Engineer: The site on this Actinomycetaceae histidine kinase offers a strand with backbone hydrogen bonds to satisfy, among aromatic rings and acidic side chains. A binder has to cover the rings without leaving polar groups stranded.

The target sequence is: MGLFSRPKPAEEAPLTPPISQERLIDLFKERGWHYFVDSDGDLGGTWDDDQFYFMLRGENKEILHIQSLWHLSVPMEKLEEARAFIREWHRTKLWPKAYHRINDEGVVRIFCENSIDWEHGATDAQINQQVSCALGTASEFYRELGAALGM

The starting 64-residue minibinder is: GSRDFTFAFPTDDGFEWLAVPEDASPEEVREAAREVLAKEGSVTDENVDEIAEQVLRVLEARRQ

The predicted pose of the binder on its target:
Amino acid sequence: MGLFSRPKPAEEAPLTPPISQERLIDLFKERGWHYFVDSDGDLGGTWDDDQFYFMLRGENKEILHIQSLWHLSVPMEKLEEARAFIREWHRTKLWPKAYHRINDEGVVRIFCENSIDWEHGATDAQINQQVSCALGTASEFYRELGAALGM
Amino acid sequence: GSRDFTFAFPTDDGFEWLAVPEDASPEEVREAAREVLAKEGSVTDENVDEIAEQVLRVLEARRQ
Repeated sequence: MGLFSRPKPAEEAPLTPPISQERLIDLFKERGWHYFVDSDGDLGGTWDDDQFYFMLRGENKEILHIQSLWHLSVPMEKLEEARAFIREWHRTKLWPKAYHRINDEGVVRIFCENSIDWEHGATDAQINQQVSCALGTASEFYRELGAALGM
Repeated sequence: GSRDFTFAFPTDDGFEWLAVPEDASPEEVREAAREVLAKEGSVTDENVDEIAEQVLRVLEARRQ
């Protein structure tokens, strides 16, 4: 033991600590972002009036799933145009995955989502980059969808 | 309660929190906003309306 004088690794945080909701909230606070925690305990926020949820999934809560909901509802007569836009987007863009749902009132709602597996943890920089990319690509998608639908 | 939405707002000193039931009425949201702003010494109709609108938008989107 006397041959080396090094820091005790077990007393330091891992280089890629596990992702957690507490880490996400700390990062949001460092950015000065408004956020909420919903009644199911899921972290969310609003960007450009669109709602974003940041959910941790998987057996060890290692998967970051980011889902968002466009603030506009699509009238049924525009549904096929929206579907065509989504198909073309998926053909030409890597992110986000987009889809629609029709609610109980017959209103079409549009969603974006992405997931990343942090099985081996992540740095703060990696998490911030993933969040920023999800926000930016969803925002771009919603803006272009609105333009395509004349909304 | 355990069925609450908790909203975090940045302030000069850090963050303030507002909790409302997921089924809160617009008036309940406004009252909660007023109570939080009173602690900050900044209660105005404009500030209350701004916070309440943001909160209500989230609650209404959740219901849809």

How do they meet?

Analyst: All structures and outcomes here are computed, not measured. The binder's first strand pairs with the target's, Thr6 to target Val37 and Ala8 to target Tyr35. Binder Phe5 and Phe7 rest against target Phe36, while binder Arg3, Arg57 and Arg62 form salt bridges with target aspartates. This design is the incumbent until a variant beats it, and every mutation is made in the current incumbent.

Engineer: Is it correct to say that tyrosine in place of Arg3, with lysine in place of Ala8, outperforms the incumbent?

Analyst: No, it is predicted to underperform badly. Arg3 normally pairs with target Asp40, and Ala8 lies against target Tyr35. The variant cannot be placed reliably, so its contacts are unknown. Losing the salt bridge or crowding the paired strands with a long lysine could be responsible.

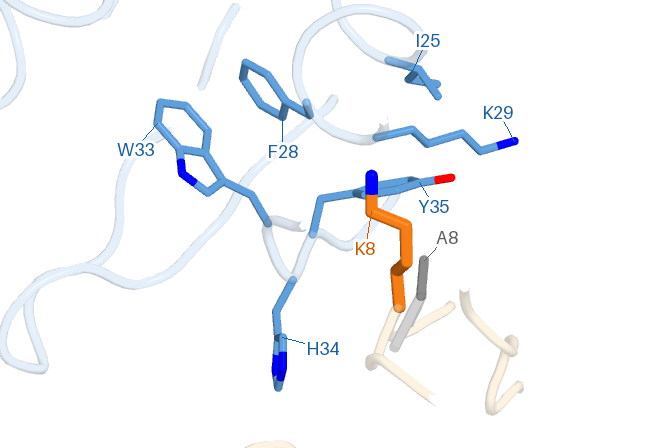
Lysine in place of Ala8, overlaid on the incumbent's pose near target Trp33, His34 and Tyr35, with the old side chain gray, the new one orange and target residues blue. In every panel, a dashed line is a polar contact in that particular model; only those that persist from model to model count as bonds in the text.

Engineer: Judge isoleucine in place of Phe15: does predicted binding drop?

Analyst: Yes, steeply. Phe15 reaches from the binder's second strand across target Lys29, Gly32 and Tyr35. Isoleucine yields no dependable complex, perhaps because a shorter aliphatic group cannot cover what a flat ring does.

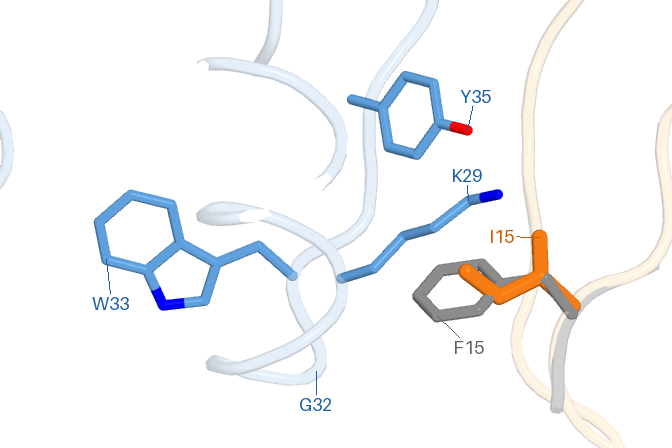
Isoleucine in place of Phe15, overlaid near target Lys29, Gly32, Trp33 and Tyr35.

Engineer: Does the variant with proline in place of Arg3 and leucine in place of Phe5 lose predicted affinity?

Analyst: Yes, much of it, and its position is uncertain. It gives up both the charge facing target Asp40 and the ring lying on target Phe36, Asp38 and Ser39. Proline also restricts the loop's backbone. These effects cannot be separated.

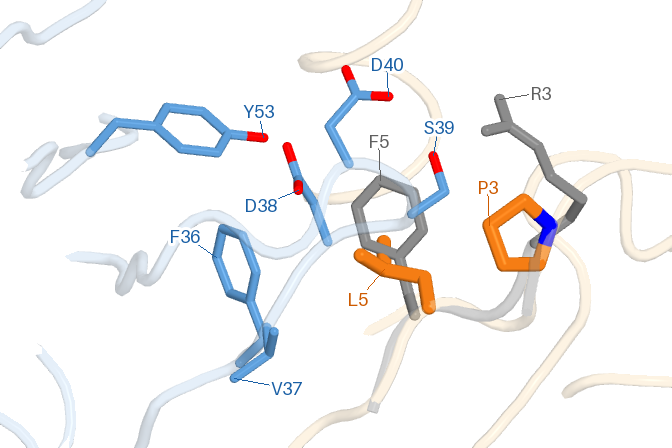
Proline in place of Arg3 and leucine in place of Phe5, overlaid near target Phe36, Asp38 and Asp40.

Engineer: Should I worry about tyrosine in place of Phe7?

Analyst: No, it is predicted to enhance binding greatly. Phenylalanine at this first-strand position contacts target Phe36, whereas tyrosine lies against target His34 and hydrogen-bonds to it. A ring bearing a hydroxyl plausibly suits histidine, which is both aromatic and polar.

Elsewhere, binder Phe9 gains contact with target His34, and binder Glu22 bonds to the backbone of target Ser39. Binder Val58 trades packing against target Gln51 for a backbone hydrogen bond. Binder Phe5 loses target Ser39, and binder Arg62 loses target Asp40, so the benefit may reflect a wider resettling. This variant becomes the incumbent, and Tyr7 carries forward.

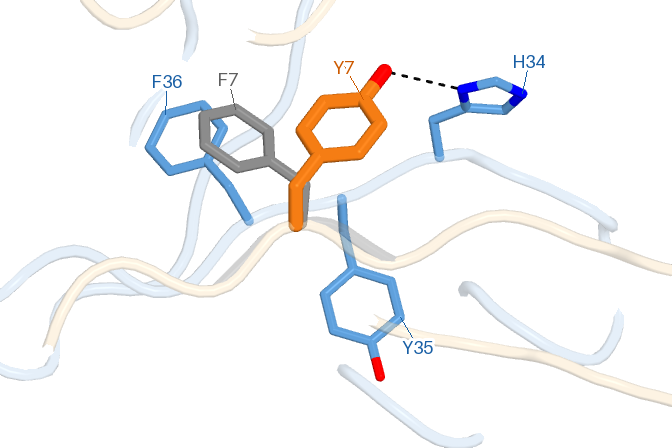
Tyrosine in place of Phe7, with target His34, Tyr35 and Phe36.

Engineer: Would valine in place of Ala8, with leucine in place of Arg62, make a stronger or a weaker candidate?

Analyst: Far weaker, by prediction, with no settled placement. Arg62, on the binder's second helix, forms a salt bridge with target Asp38 and a hydrogen bond with target Tyr53. Leucine's side chain can do neither. Valine also adds bulk beside target Tyr35, so either mutation could matter.

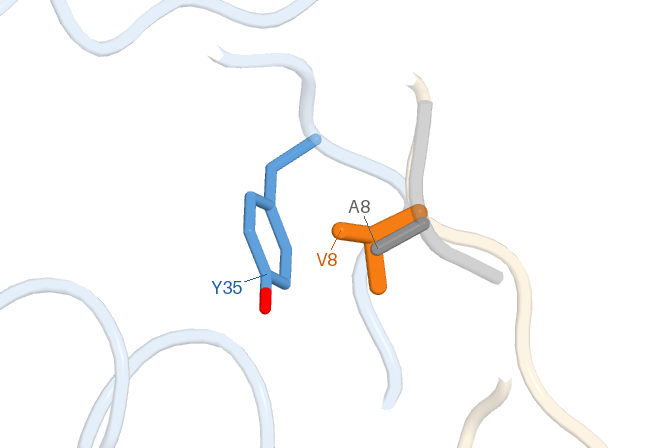
Valine in place of Ala8, overlaid near target Tyr35.

Engineer: Is the variant with glycine in place of Ala8 a weaker or stronger partner?

Analyst: Apparently neither, as the prediction is about level. Glycine loses alanine's packing against target Tyr35 but keeps the backbone hydrogen bond, which suggests that the methyl group is dispensable. The incumbent keeps Ala8.

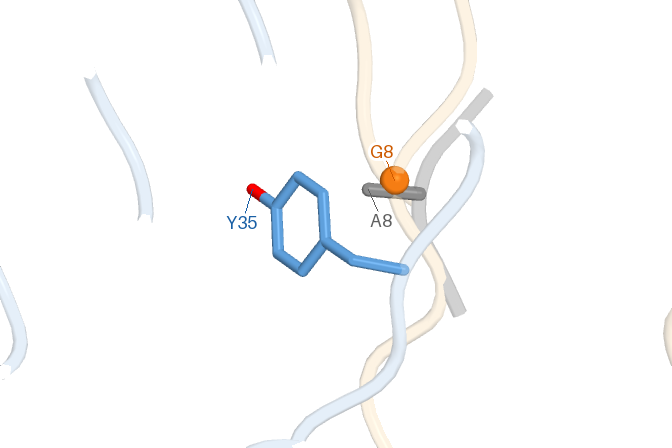
Glycine in place of Ala8, with target Tyr35.

Engineer: Is it correct that threonine in place of Ile51, with histidine in place of Gln54, outperforms the incumbent?

Analyst: No, it is predicted to fall far short, with no clear binding mode. Both positions are on the second helix. Gln54 hydrogen-bonds to target His34, and histidine may not reproduce that geometry. Binder Ile51 has no consistent target contact, so any cost there may come through the fold.

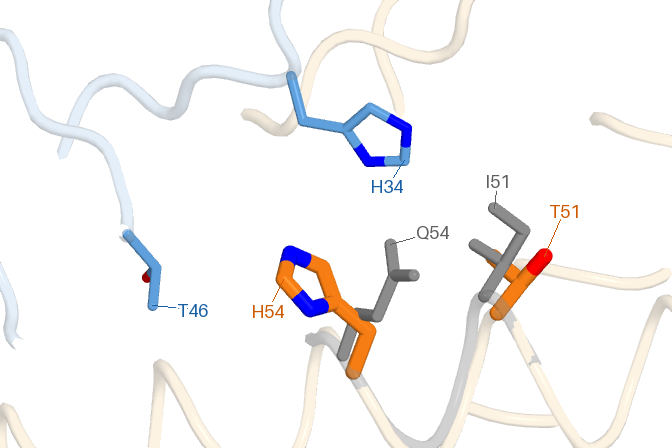
Threonine in place of Ile51 and histidine in place of Gln54, overlaid near target His34 and Thr46.

Engineer: Judge tryptophan in place of Phe5, again with histidine in place of Gln54: does modelled binding drop?

Analyst: Yes, sharply, and the complex is unresolved. Tryptophan may be too large for the space Phe5 occupies against target Phe36 and Asp38. But histidine, replacing a hydrogen-bond partner of target His34, could explain both this result and the previous one.

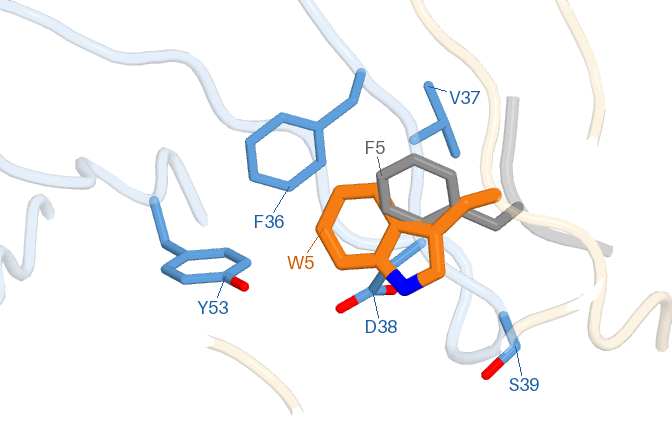
Tryptophan in place of Phe5, overlaid near target Phe36, Asp38 and Tyr53.

Engineer: Does isoleucine in place of Phe9, with alanine in place of Arg62, cost predicted affinity?

Analyst: Yes, a great deal, leaving no trustworthy placement. The first strand loses a ring against target His34, and alanine has neither the reach nor the polarity to bond with target Asp38 and Tyr53. Either loss might suffice.

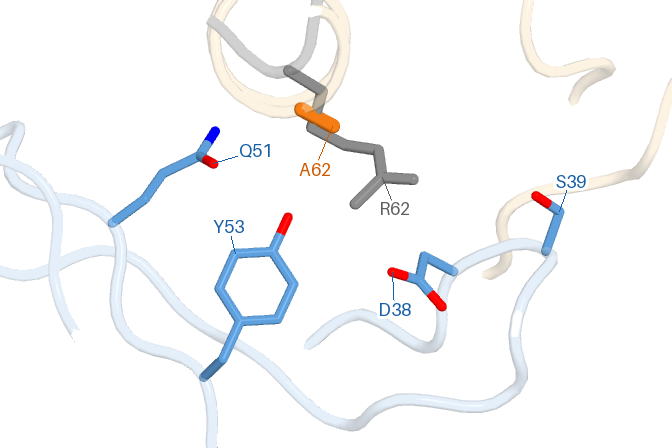
Alanine in place of Arg62, overlaid near target Asp38 and Tyr53.

Engineer: Should I worry about glutamine in place of Tyr7, with threonine in place of Glu22?

Analyst: Yes, binding is predicted to worsen severely, and the new contacts cannot be read. Glutamine can hydrogen-bond but has no ring to lay against target His34. In the binder's loop, threonine may be too short to keep glutamate's bonds to target Ser39.

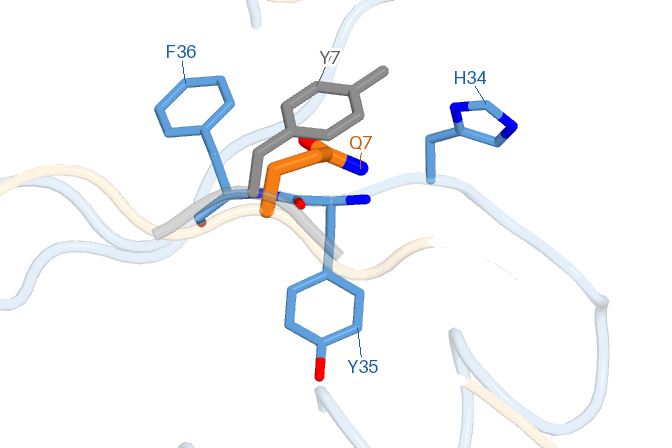
Glutamine in place of Tyr7, overlaid near target His34, Tyr35 and Phe36.

Engineer: Would methionine in place of Phe5, with threonine in place of Ile51, make a stronger or a weaker candidate?

Analyst: Much weaker in the prediction, with no definite orientation. Flexible methionine may cover target Phe36 and Asp38 less well than a rigid ring. However, Thr51 also appears in an earlier poor variant and might unsettle the binder's helix.

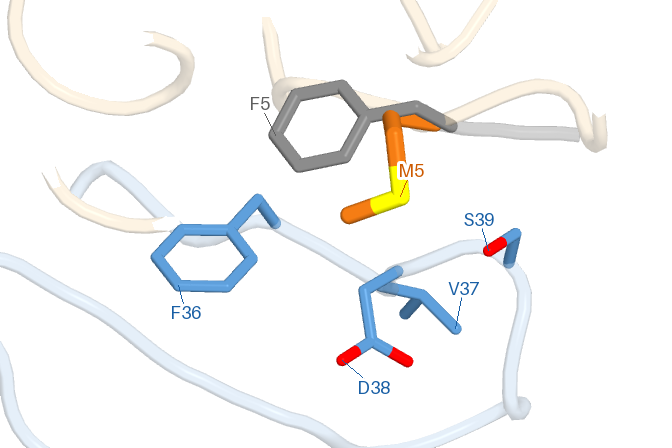
Methionine in place of Phe5, overlaid near target Phe36 and Asp38.

Engineer: Is the variant with isoleucine in place of Pro10 a weaker or stronger partner?

Analyst: Far weaker, as modelled, and its placement is doubtful. Pro10, in the first strand, sits against target His34. Its ring may supply both a compact contact and a backbone constraint that isoleucine cannot.

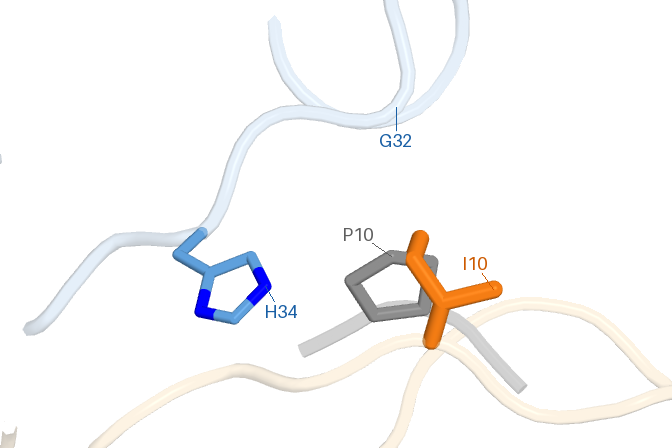
Isoleucine in place of Pro10, overlaid near target Gly32 and His34.

Engineer: Is it fair to say that lysine in place of Asp4, with leucine in place of Arg62, outperforms the incumbent?

Analyst: No, it is computed to do far worse, without a reliable complex. Loop residue Asp4 only grazes target Val37, Asp38 and Ser39, whereas Arg62 bonds to target Asp38 and Tyr53. Losing arginine is the easier explanation, but the charge reversal could also contribute.

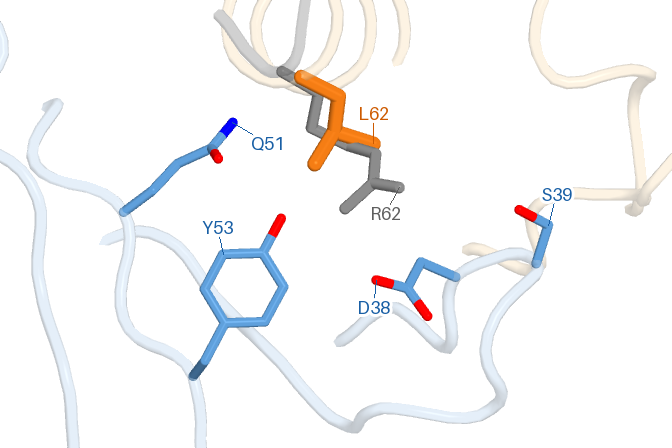
Leucine in place of Arg62, overlaid near target Asp38 and Tyr53.

Engineer: Judge glutamine in place of Ile51, with leucine in place of Val58: does predicted binding drop?

Analyst: Yes, heavily, and no convincing arrangement emerges. Val58 sets the second helix against target Phe36 and makes a backbone hydrogen bond with target Gln51. The longer leucine may crowd that fit, or a polar residue at binder position 51 may disturb the fold.

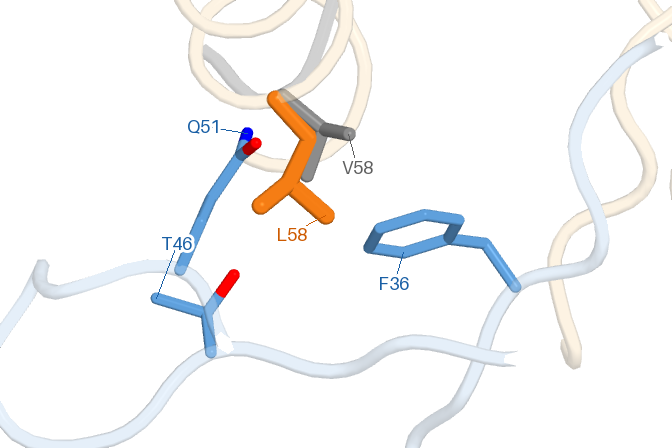
Leucine in place of Val58, overlaid near target Phe36, Thr46 and Gln51.

Engineer: Does methionine in place of Asp4 lose predicted affinity?

Analyst: Yes, the loss is large, and the pose becomes uncertain. Aspartate's glancing contacts with target Val37, Asp38 and Ser39 do not explain this. It does warn against blaming the earlier lysine and leucine pair on position 62 alone.

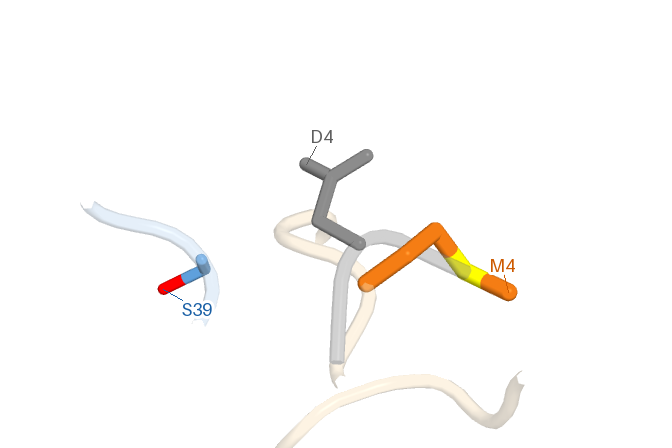
Methionine in place of Asp4, overlaid near target Ser39.

Engineer: Should I be concerned about leucine in place of Phe15?

Analyst: Yes, binding is expected to worsen greatly. In the incumbent, Phe15 spans target Lys29, Gly32, Trp33 and Tyr35, while leucine reaches only Lys29 and Tyr35. Together with the isoleucine result, this suggests that the patch needs the breadth of a ring as well as hydrophobicity.

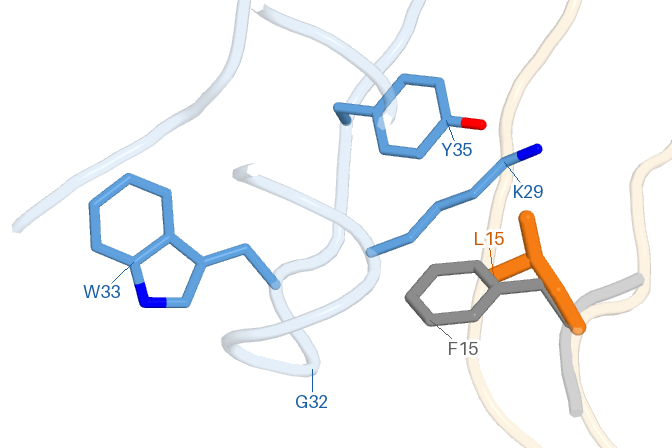
Leucine in place of Phe15, with target Lys29, Gly32, Trp33 and Tyr35.

Engineer: Would glutamate in place of Arg57 make a stronger or a weaker candidate?

Analyst: Much weaker, the prediction says, with no secure placement. Arg57 forms a salt bridge from the second helix to target Asp49. Glutamate removes that attraction and probably sets two negative charges against each other.

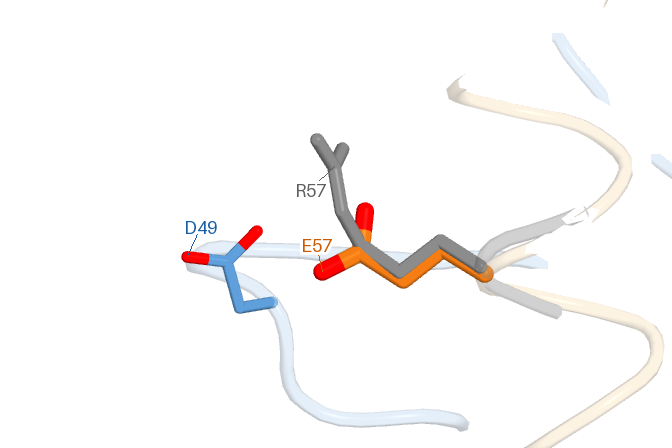
Glutamate in place of Arg57, overlaid near target Asp49.

Engineer: Is the variant with leucine in place of Thr6 and glutamate in place of Trp17 a weaker or stronger partner?

Analyst: Stronger, it appears from the prediction. Leu6 keeps threonine's backbone hydrogen bond to target Val37 and adds packing against it, a natural match of aliphatic groups. On the second strand, Trp17 has no persistent target contact, and Glu17 only brushes target Tyr35. The contacts point toward leucine, but neither mutation is isolated. Both pass into the new incumbent.

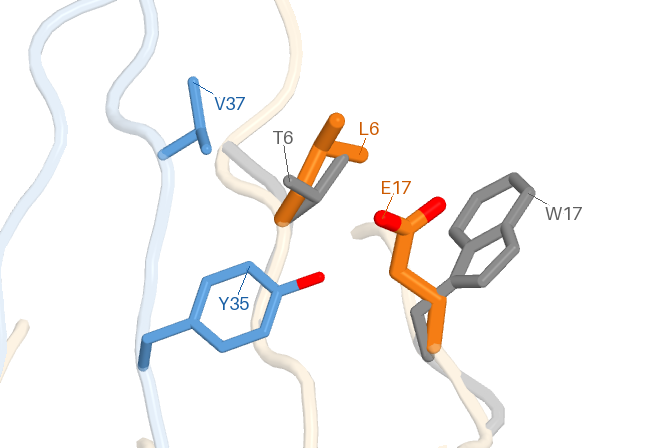
Leucine in place of Thr6 and glutamate in place of Trp17, with target Tyr35 and Val37.

Engineer: Which design is best overall?

Analyst: The one carrying Leu6, Tyr7 and Glu17, which is predicted to be far better than the start and has a confidently modelled interface.

Its sequence is: GSRDFLYAFPTDDGFEELAVPEDASPEEVREAAREVLAKEGSVTDENVDEIAEQVLRVLEARRQ

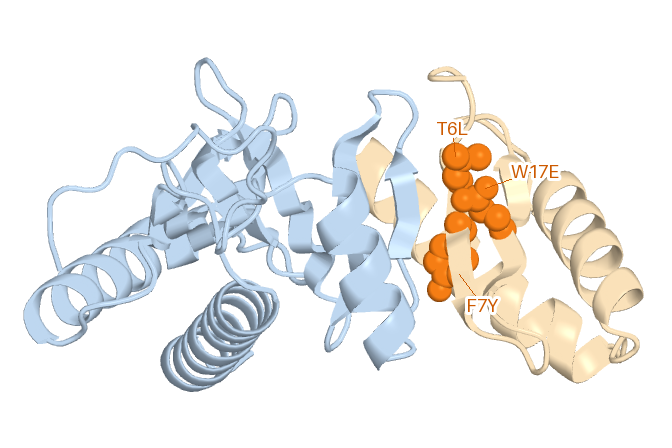
The whole final complex, with the target pale blue, the binder pale orange and side chains that differ from the start as orange spheres.

Engineer: What does this target want from a binder?

Analyst: The predictions favor a strand that pairs with target Val37 and Tyr35 through binder positions 6 and 8, with leucine plausibly helping at 6 and alanine or glycine at 8. They favor binder Tyr7, Phe9 and Pro10 around target His34, with tyrosine the clearest single gain. Single mutations also support a broad ring at binder position 15 and arginine at 57, facing target Asp49.

With less certainty, since the evidence comes from paired mutations, they favor keeping binder Phe5 and Val58 against target Phe36, Glu22 bonded to target Ser39, and Arg62 bonded to target Asp38 and Tyr53. They disfavor branched aliphatic replacements at binder positions 10 and 15, and an acid at 57. They also counsel care with binder Asp4, and possibly Ile51, because a residue with little target contact is not necessarily free to change.